Scientist: The target is a pyrin domain-containing protein from Podarcis muralis: MEKTIADCLMSTLENLWEDELKRFKLKLNEFPLREGYDNIPLGTLEKADAVDLSHHLLSFYLEDYAVQVTAEVLRAINCRNEAQRLLVLTGKE

The starting nanobody, numbered sequentially along its chain: QVQLVESGGGLVQPGRSLRLSCAASGYPFSYLLMAWYRQAPGKQRELVASIKGGGSARYADSVKGRFTISRDNGKNTVYLQMNSLKPEDTAVYYCNVYGRDYWGQGTQVTVSS

Predicted starting complex, target first:
Amino acid sequence: MEKTIADCLMSTLENLWEDELKRFKLKLNEFPLREGYDNIPLGTLEKADAVDLSHHLLSFYLEDYAVQVTAEVLRAINCRNEAQRLLVLTGKE
Amino acid sequence: QVQLVESGGGLVQPGRSLRLSCAASGYPFSYLLMAWYRQAPGKQRELVASIKGGGSARYADSVKGRFTISRDNGKNTVYLQMNSLKPEDTAVYYCNVYGRDYWGQGTQVTVSS
């Protein structure tokens, strides 16, 4: 198995247009989370490229929840194809 | 490994057309956001057009209405149709996955009288 959850998150985020990535960051900062999790600070997100974001998502939310949060935020910004692709790649559809 | 090969460049007169091709070998890329970039001598590389797997496309203002990006996912190929070419379109044209920072040789387009 050659593709990690981090790799799947990174490749998904690398295929967003720059404005979509900006919207992703803003939506992620405000996104309602399960009890016990905090939103990633906007200052941290603003500086992050796709590689940084994949690591932040895993650090803040761990593997399974990171995938779920990422897919839900992608849907909320109308990147539904990218969300579905992530779920397929990670086996969480 | 994905290998991307650009072709279709050449020397043409202003007002003429060229069609560039970008072929992927080894792997399907039907879900990837693909893009054409160009770099003129002494200038930075710039994004020209991009296309999602579903066909949604975007263009730089300088080429809107003249260039059309398209893809054939069955052939793992992306195209750039360049109409009404101008001398300022002269550049090496590169195909890539959007945002990736690895570049092949590109294909030269020269628009000159």

Colleague: All structures and binding effects here are computed predictions, not laboratory measurements.

Scientist: How does the nanobody fare with R58Y+Y98H?

Colleague: It ranks worse. In the starting design, Arg58 in CDR2 forms a salt bridge with target Asp19 and lies against Trp17, while Tyr98 in CDR3 rests on target Leu16 and Trp17. The swaps remove a charge and shrink a ring, but the candidate has no reliable pose to show which matters.

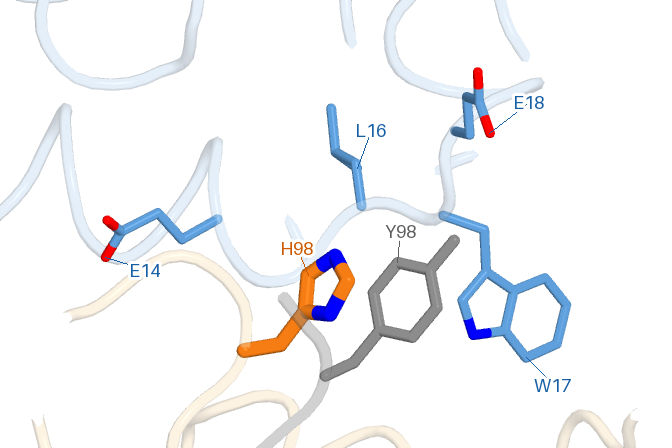
Y98H near target Leu16 and Trp17, with the old side chain gray, the new one orange and target residues blue. Here and below, any dashes link polar atoms that lie close in one sampled model; some don't hold up in repeat predictions, and the text doesn't count them.

Scientist: What about R58W alone?

Colleague: That is expected to hurt. Tryptophan offers a broad surface but no positive charge for target Asp19, which may be why its placement is uncertain.

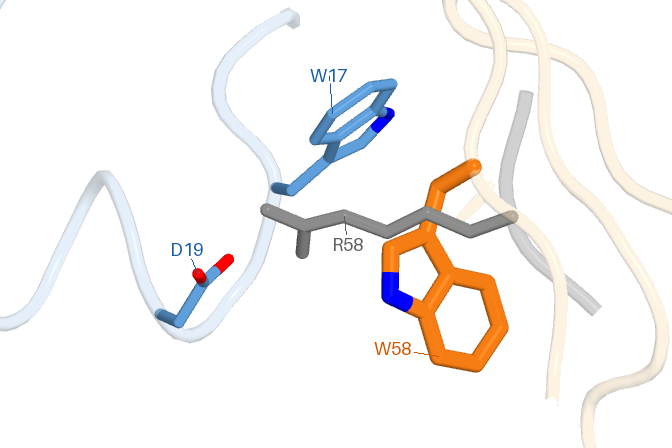
R58W beside target Trp17 and Asp19.

Scientist: And K52P+R58K?

Colleague: A poorer predicted binder, with no dependable pose. Lys52 in CDR2 normally lies on target Trp17 and pairs with Glu20 and Glu82. Proline gives up that charge and constrains the backbone, so this says little about lysine at 58.

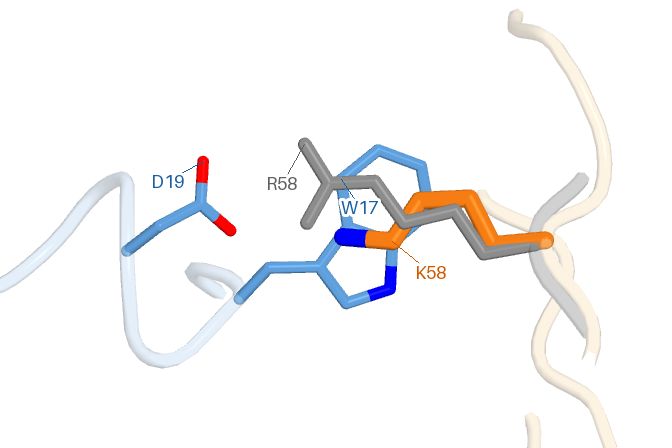
R58K, laid onto the earlier pose, near target Trp17 and Asp19.

Scientist: What does S50Y+K52R do?

Colleague: It ranks worse. Ser50 in CDR2 hydrogen-bonds to target Trp17, where tyrosine may be too bulky. Arginine keeps the charge at 52 but changes its shape. Without a trustworthy pose, either could be responsible.

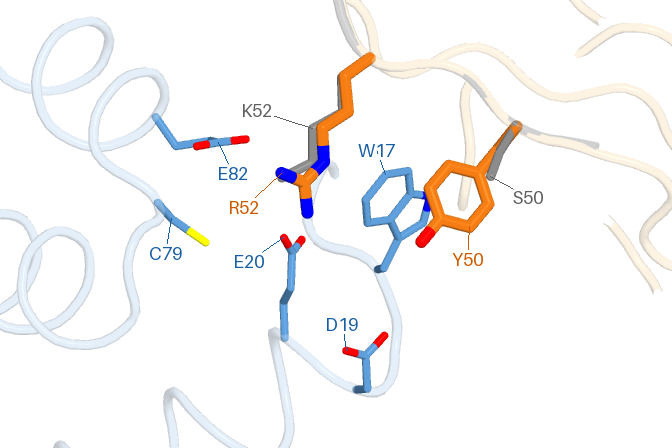
S50Y+K52R, laid onto the earlier pose, near target Trp17, Glu20 and Glu82.

Scientist: How about R58T?

Colleague: The swap is expected to hurt, and the docking is uncertain. Short, neutral threonine probably cannot replace arginine's reach across target Trp17 to Asp19.

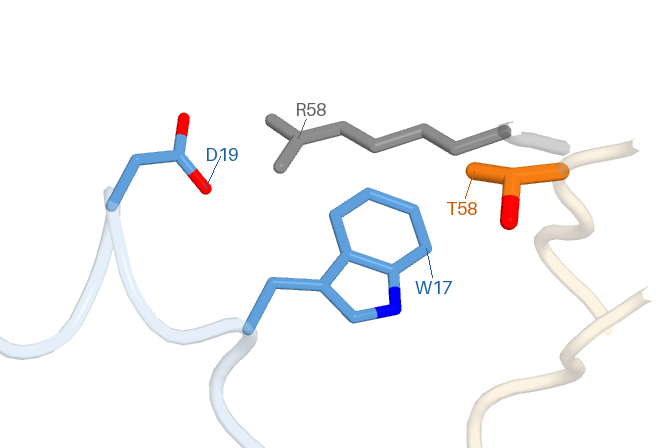
R58T with target Trp17 and Asp19.

Scientist: What happens with L33M+K52I?

Colleague: It ranks worse, with no settled pose. Leu33 in CDR1 sits against target Asn15 and Trp17, and methionine keeps that position hydrophobic. Isoleucine cannot make the Lys52 salt bridges, a plausible cost, though the swaps arrive together.

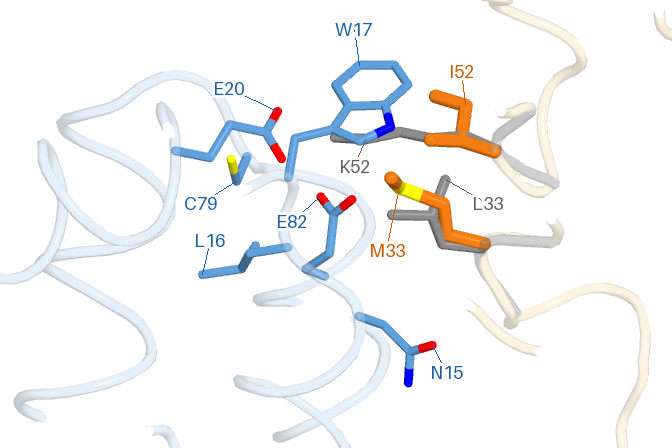
L33M+K52I, laid onto the earlier pose, near target Asn15, Trp17, Glu20 and Glu82.

Scientist: And Y31W+L33M?

Colleague: This is a better predicted binder and becomes the current lead. In CDR1, Tyr31 rests on target Arg85, and the larger Trp31 also reaches Leu89 in the same helix. Flexible Met33 keeps the backbone hydrogen bond to target Asn15 and the packing on Asn15 and Trp17, and adds Leu16. Broader hydrophobic contact probably helps, although neither swap can take sole credit.

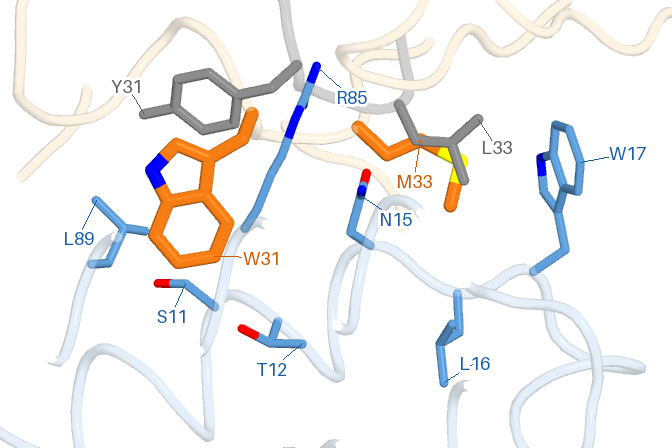
Y31W+L33M among target Asn15, Leu16, Trp17, Arg85 and Leu89.

Scientist: What does R58I do to that lead?

Colleague: It ranks far worse, and no convincing pose emerges. Isoleucine is hydrophobic but cannot pair with target Asp19, suggesting that a greasy surface is not enough here.

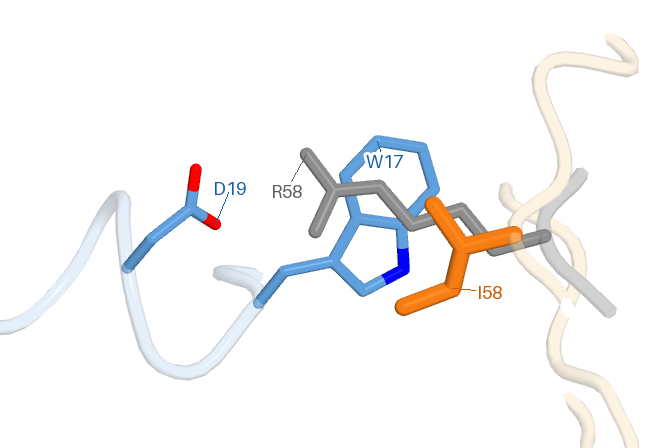
R58I next to target Trp17 and Asp19.

Scientist: How does R58V+R100K fare?

Colleague: It is expected to hurt greatly. In the current lead, Arg100 in CDR3 forms a salt bridge with target Glu14. Lysine preserves that charge, whereas valine drops the one facing Asp19. I suspect the valine, but the complex is too uncertain to tell.

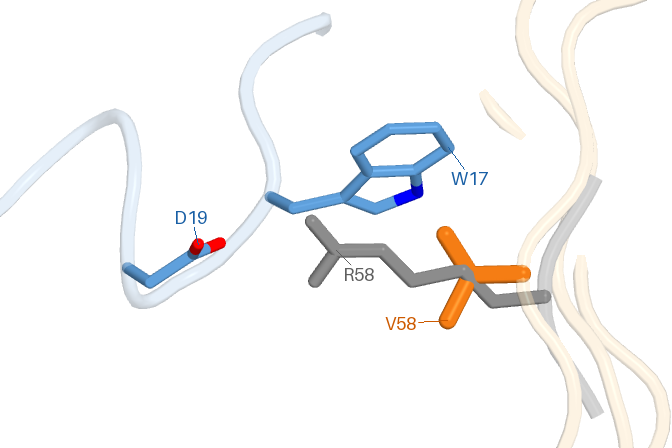
R58V near target Trp17 and Asp19.

Scientist: And G54L+R58S?

Colleague: A much poorer predicted binder, lacking a reliable pose. Gly54 in CDR2 only grazes target Arg85, and leucine could crowd that spot or strain the loop. Serine also forfeits the Arg58 salt bridge, so the causes are entangled.

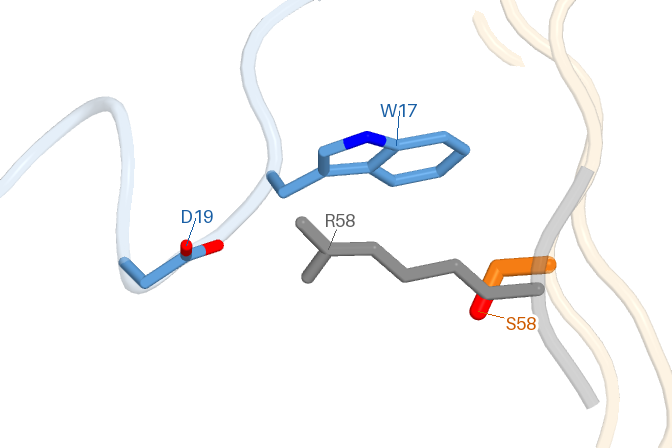
R58S alongside target Trp17 and Asp19.

Scientist: What about M33Y?

Colleague: That ranks far worse. Met33 fits against target Asn15, Leu16 and Trp17, where a rigid, wide ring may not be accommodated. That is an inference, since the candidate cannot be placed with confidence.

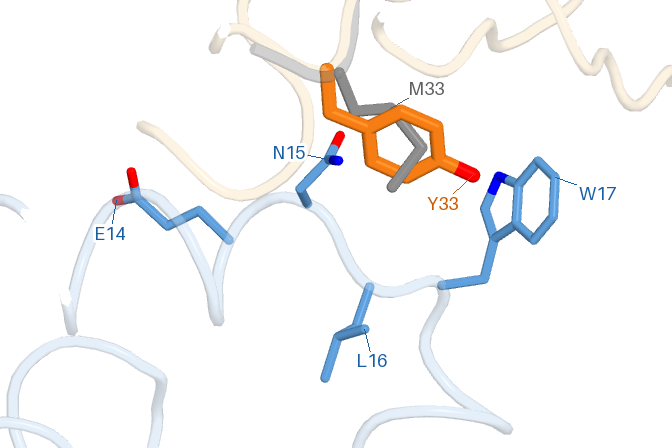
M33Y, laid onto the earlier pose, near target Asn15, Leu16 and Trp17.

Scientist: What comes of A57T?

Colleague: It is expected to help, and joins Trp31 and Met33 in the current lead. This CDR2 position only brushes target Trp17 before and after, so its own contacts don't explain the gain. Elsewhere, the binder's Lys52 and Tyr98 gain hydrogen bonds to the target backbone, at Asn15 and Glu18 respectively. Threonine favors extended backbones and may subtly adjust how the nanobody sits.

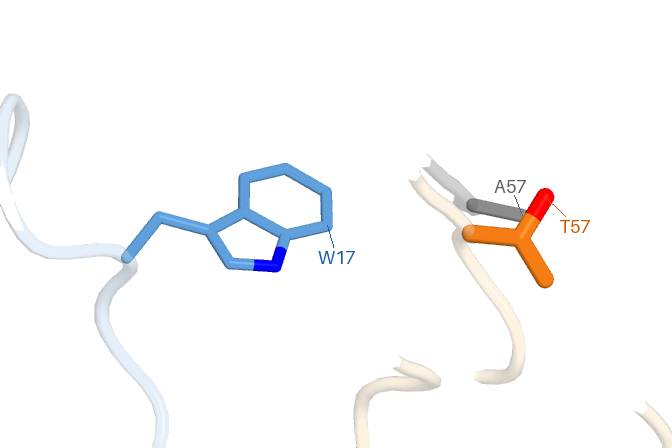
A57T beside target Trp17.

Scientist: How about R58K+Y98L?

Colleague: It ranks far worse, with the pose in doubt. Leucine lacks the ring and hydroxyl of Tyr98, which lies on target Trp17 and bonds to the Glu18 backbone. Lysine keeps the charge at 58 but loses arginine's flat, hydrogen-bonding tip. Either loss could matter.

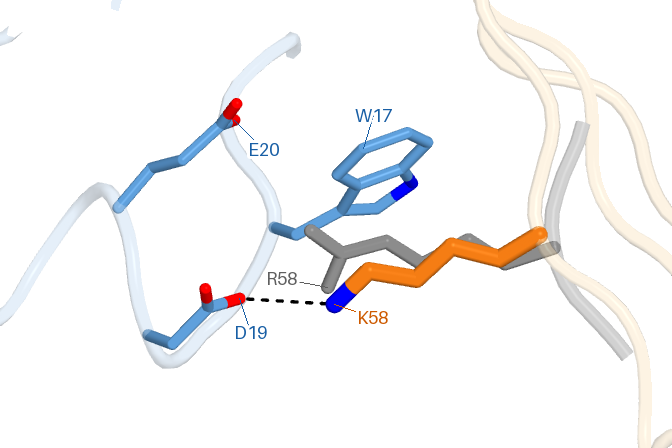
R58K near target Trp17, Asp19 and Glu20.

Scientist: And K52L+S56Q?

Colleague: Predicted binding is much poorer, and the placement unreliable. Ser56 in CDR2 hardly meets target Trp17, whereas Lys52 engages Asn15, Trp17, Glu20 and Glu82. Leaving those acids without their positive partner seems the likelier cause, though glutamine may contribute.

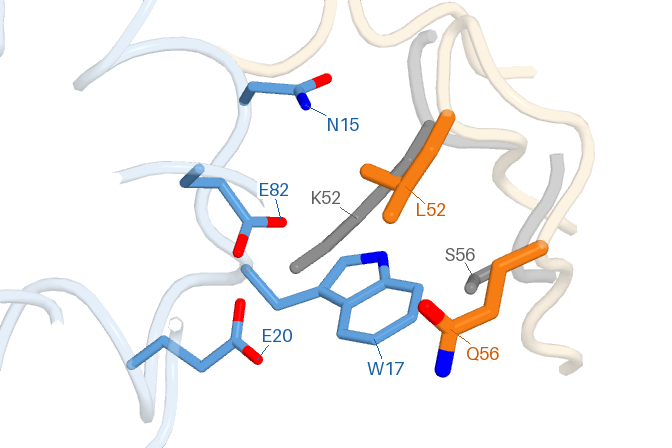
K52L+S56Q, laid onto the earlier pose, near target Asn15, Trp17, Glu20 and Glu82.

Scientist: What does T57F+R58Y give?

Colleague: A candidate that ranks far worse and has no credible pose. Phenylalanine displaces the helpful threonine at the edge of target Trp17, and tyrosine removes the charge facing Asp19. The added rings apparently do not compensate.

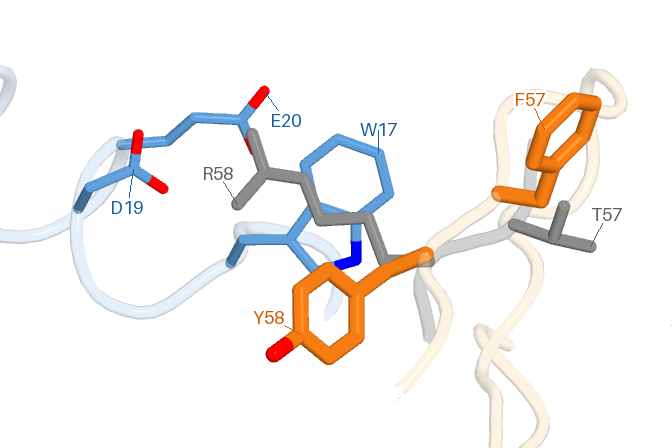
T57F+R58Y near target Trp17, Asp19 and Glu20.

Scientist: What about P28Q+G53A?

Colleague: It ranks far better, so both swaps enter the current lead. Gln28 in CDR1 rests on target Lys3 as proline does, and Ala53 in CDR2 keeps glycine's backbone hydrogen bond to Asn15. The changes appear elsewhere: the binder's Trp31 gains packing on target Cys8 and backbone hydrogen bonds to Ser11 and Asn15, while its Arg100 loses the salt bridge to Glu14. Removing proline may free CDR1 to settle against the helix, and alanine may steady CDR2, but their shares are unknown.

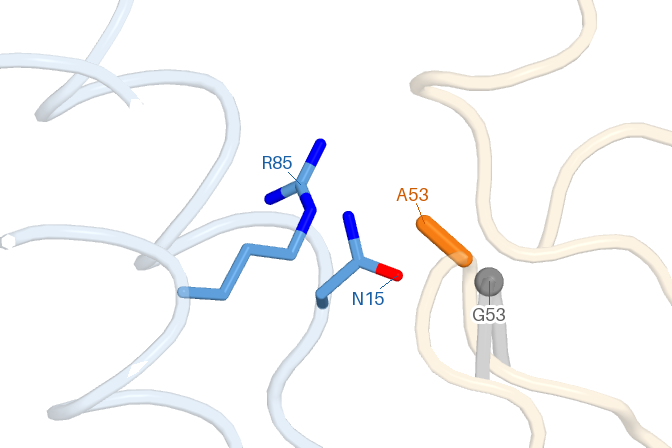
G53A with target Asn15 and Arg85.

Scientist: And M33V?

Colleague: That is expected to hurt considerably. Met33 touches target Asn15, Leu16 and Trp17, but the shorter valine reaches only Asn15. The binder's Trp31 also loses its contacts with target Cys8 and Ser11, suggesting that methionine's length helps seat the whole loop.

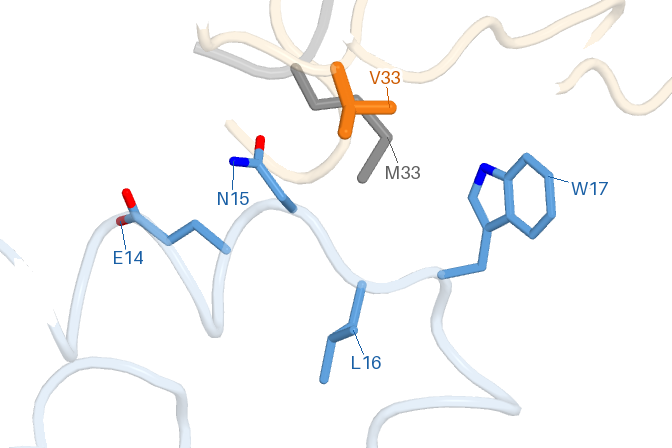
M33V near target Asn15, Leu16 and Trp17.

Scientist: Which design comes out best overall?

Colleague: The one carrying P28Q+Y31W+L33M+G53A+A57T. It ranks far better than the start, and its interface is predicted with confidence: QVQLVESGGGLVQPGRSLRLSCAASGYQFSWLMMAWYRQAPGKQRELVASIKAGGSTRYADSVKGRFTISRDNGKNTVYLQMNSLKPEDTAVYYCNVYGRDYWGQGTQVTVSS

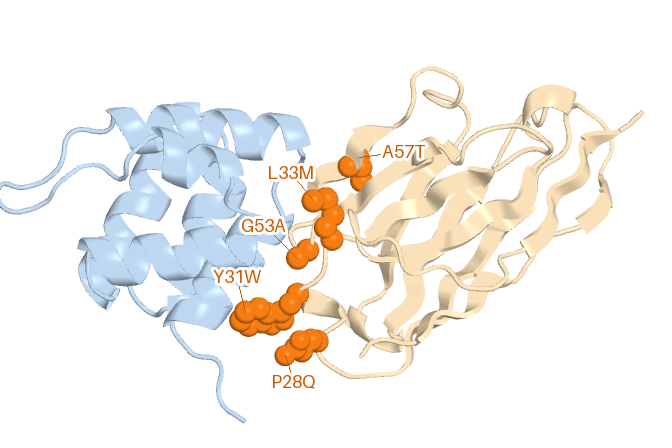
The final complex, target pale blue and binder pale orange, with side chains that differ from the start as orange spheres.

Scientist: So what does this target want from a binder?

Colleague: The predictions favor surrounding the target's loop residue Trp17 while meeting the nearby acids with positive charge. On the binder, that means a small Ser50 to hydrogen-bond with Trp17, Lys52 for Glu20 and Glu82, Arg58 for Asp19, and Tyr98 for Trp17 and the Glu18 backbone. Only Arg58 among these is swapped alone, so its case is clearest.

They also favor a large aromatic at binder position 31, against target Lys3, Cys8, Ser11 and Leu89, and a long, flexible hydrophobe at 33, across Asn15, Leu16 and Trp17. Thr57 and the Gln28 and Ala53 pair appear to help indirectly, through better contacts elsewhere.

The changes to avoid, by these predictions, are neutral residues at 58, a bulky ring or short branched side chain at 33, and probably any loss of charge at 52.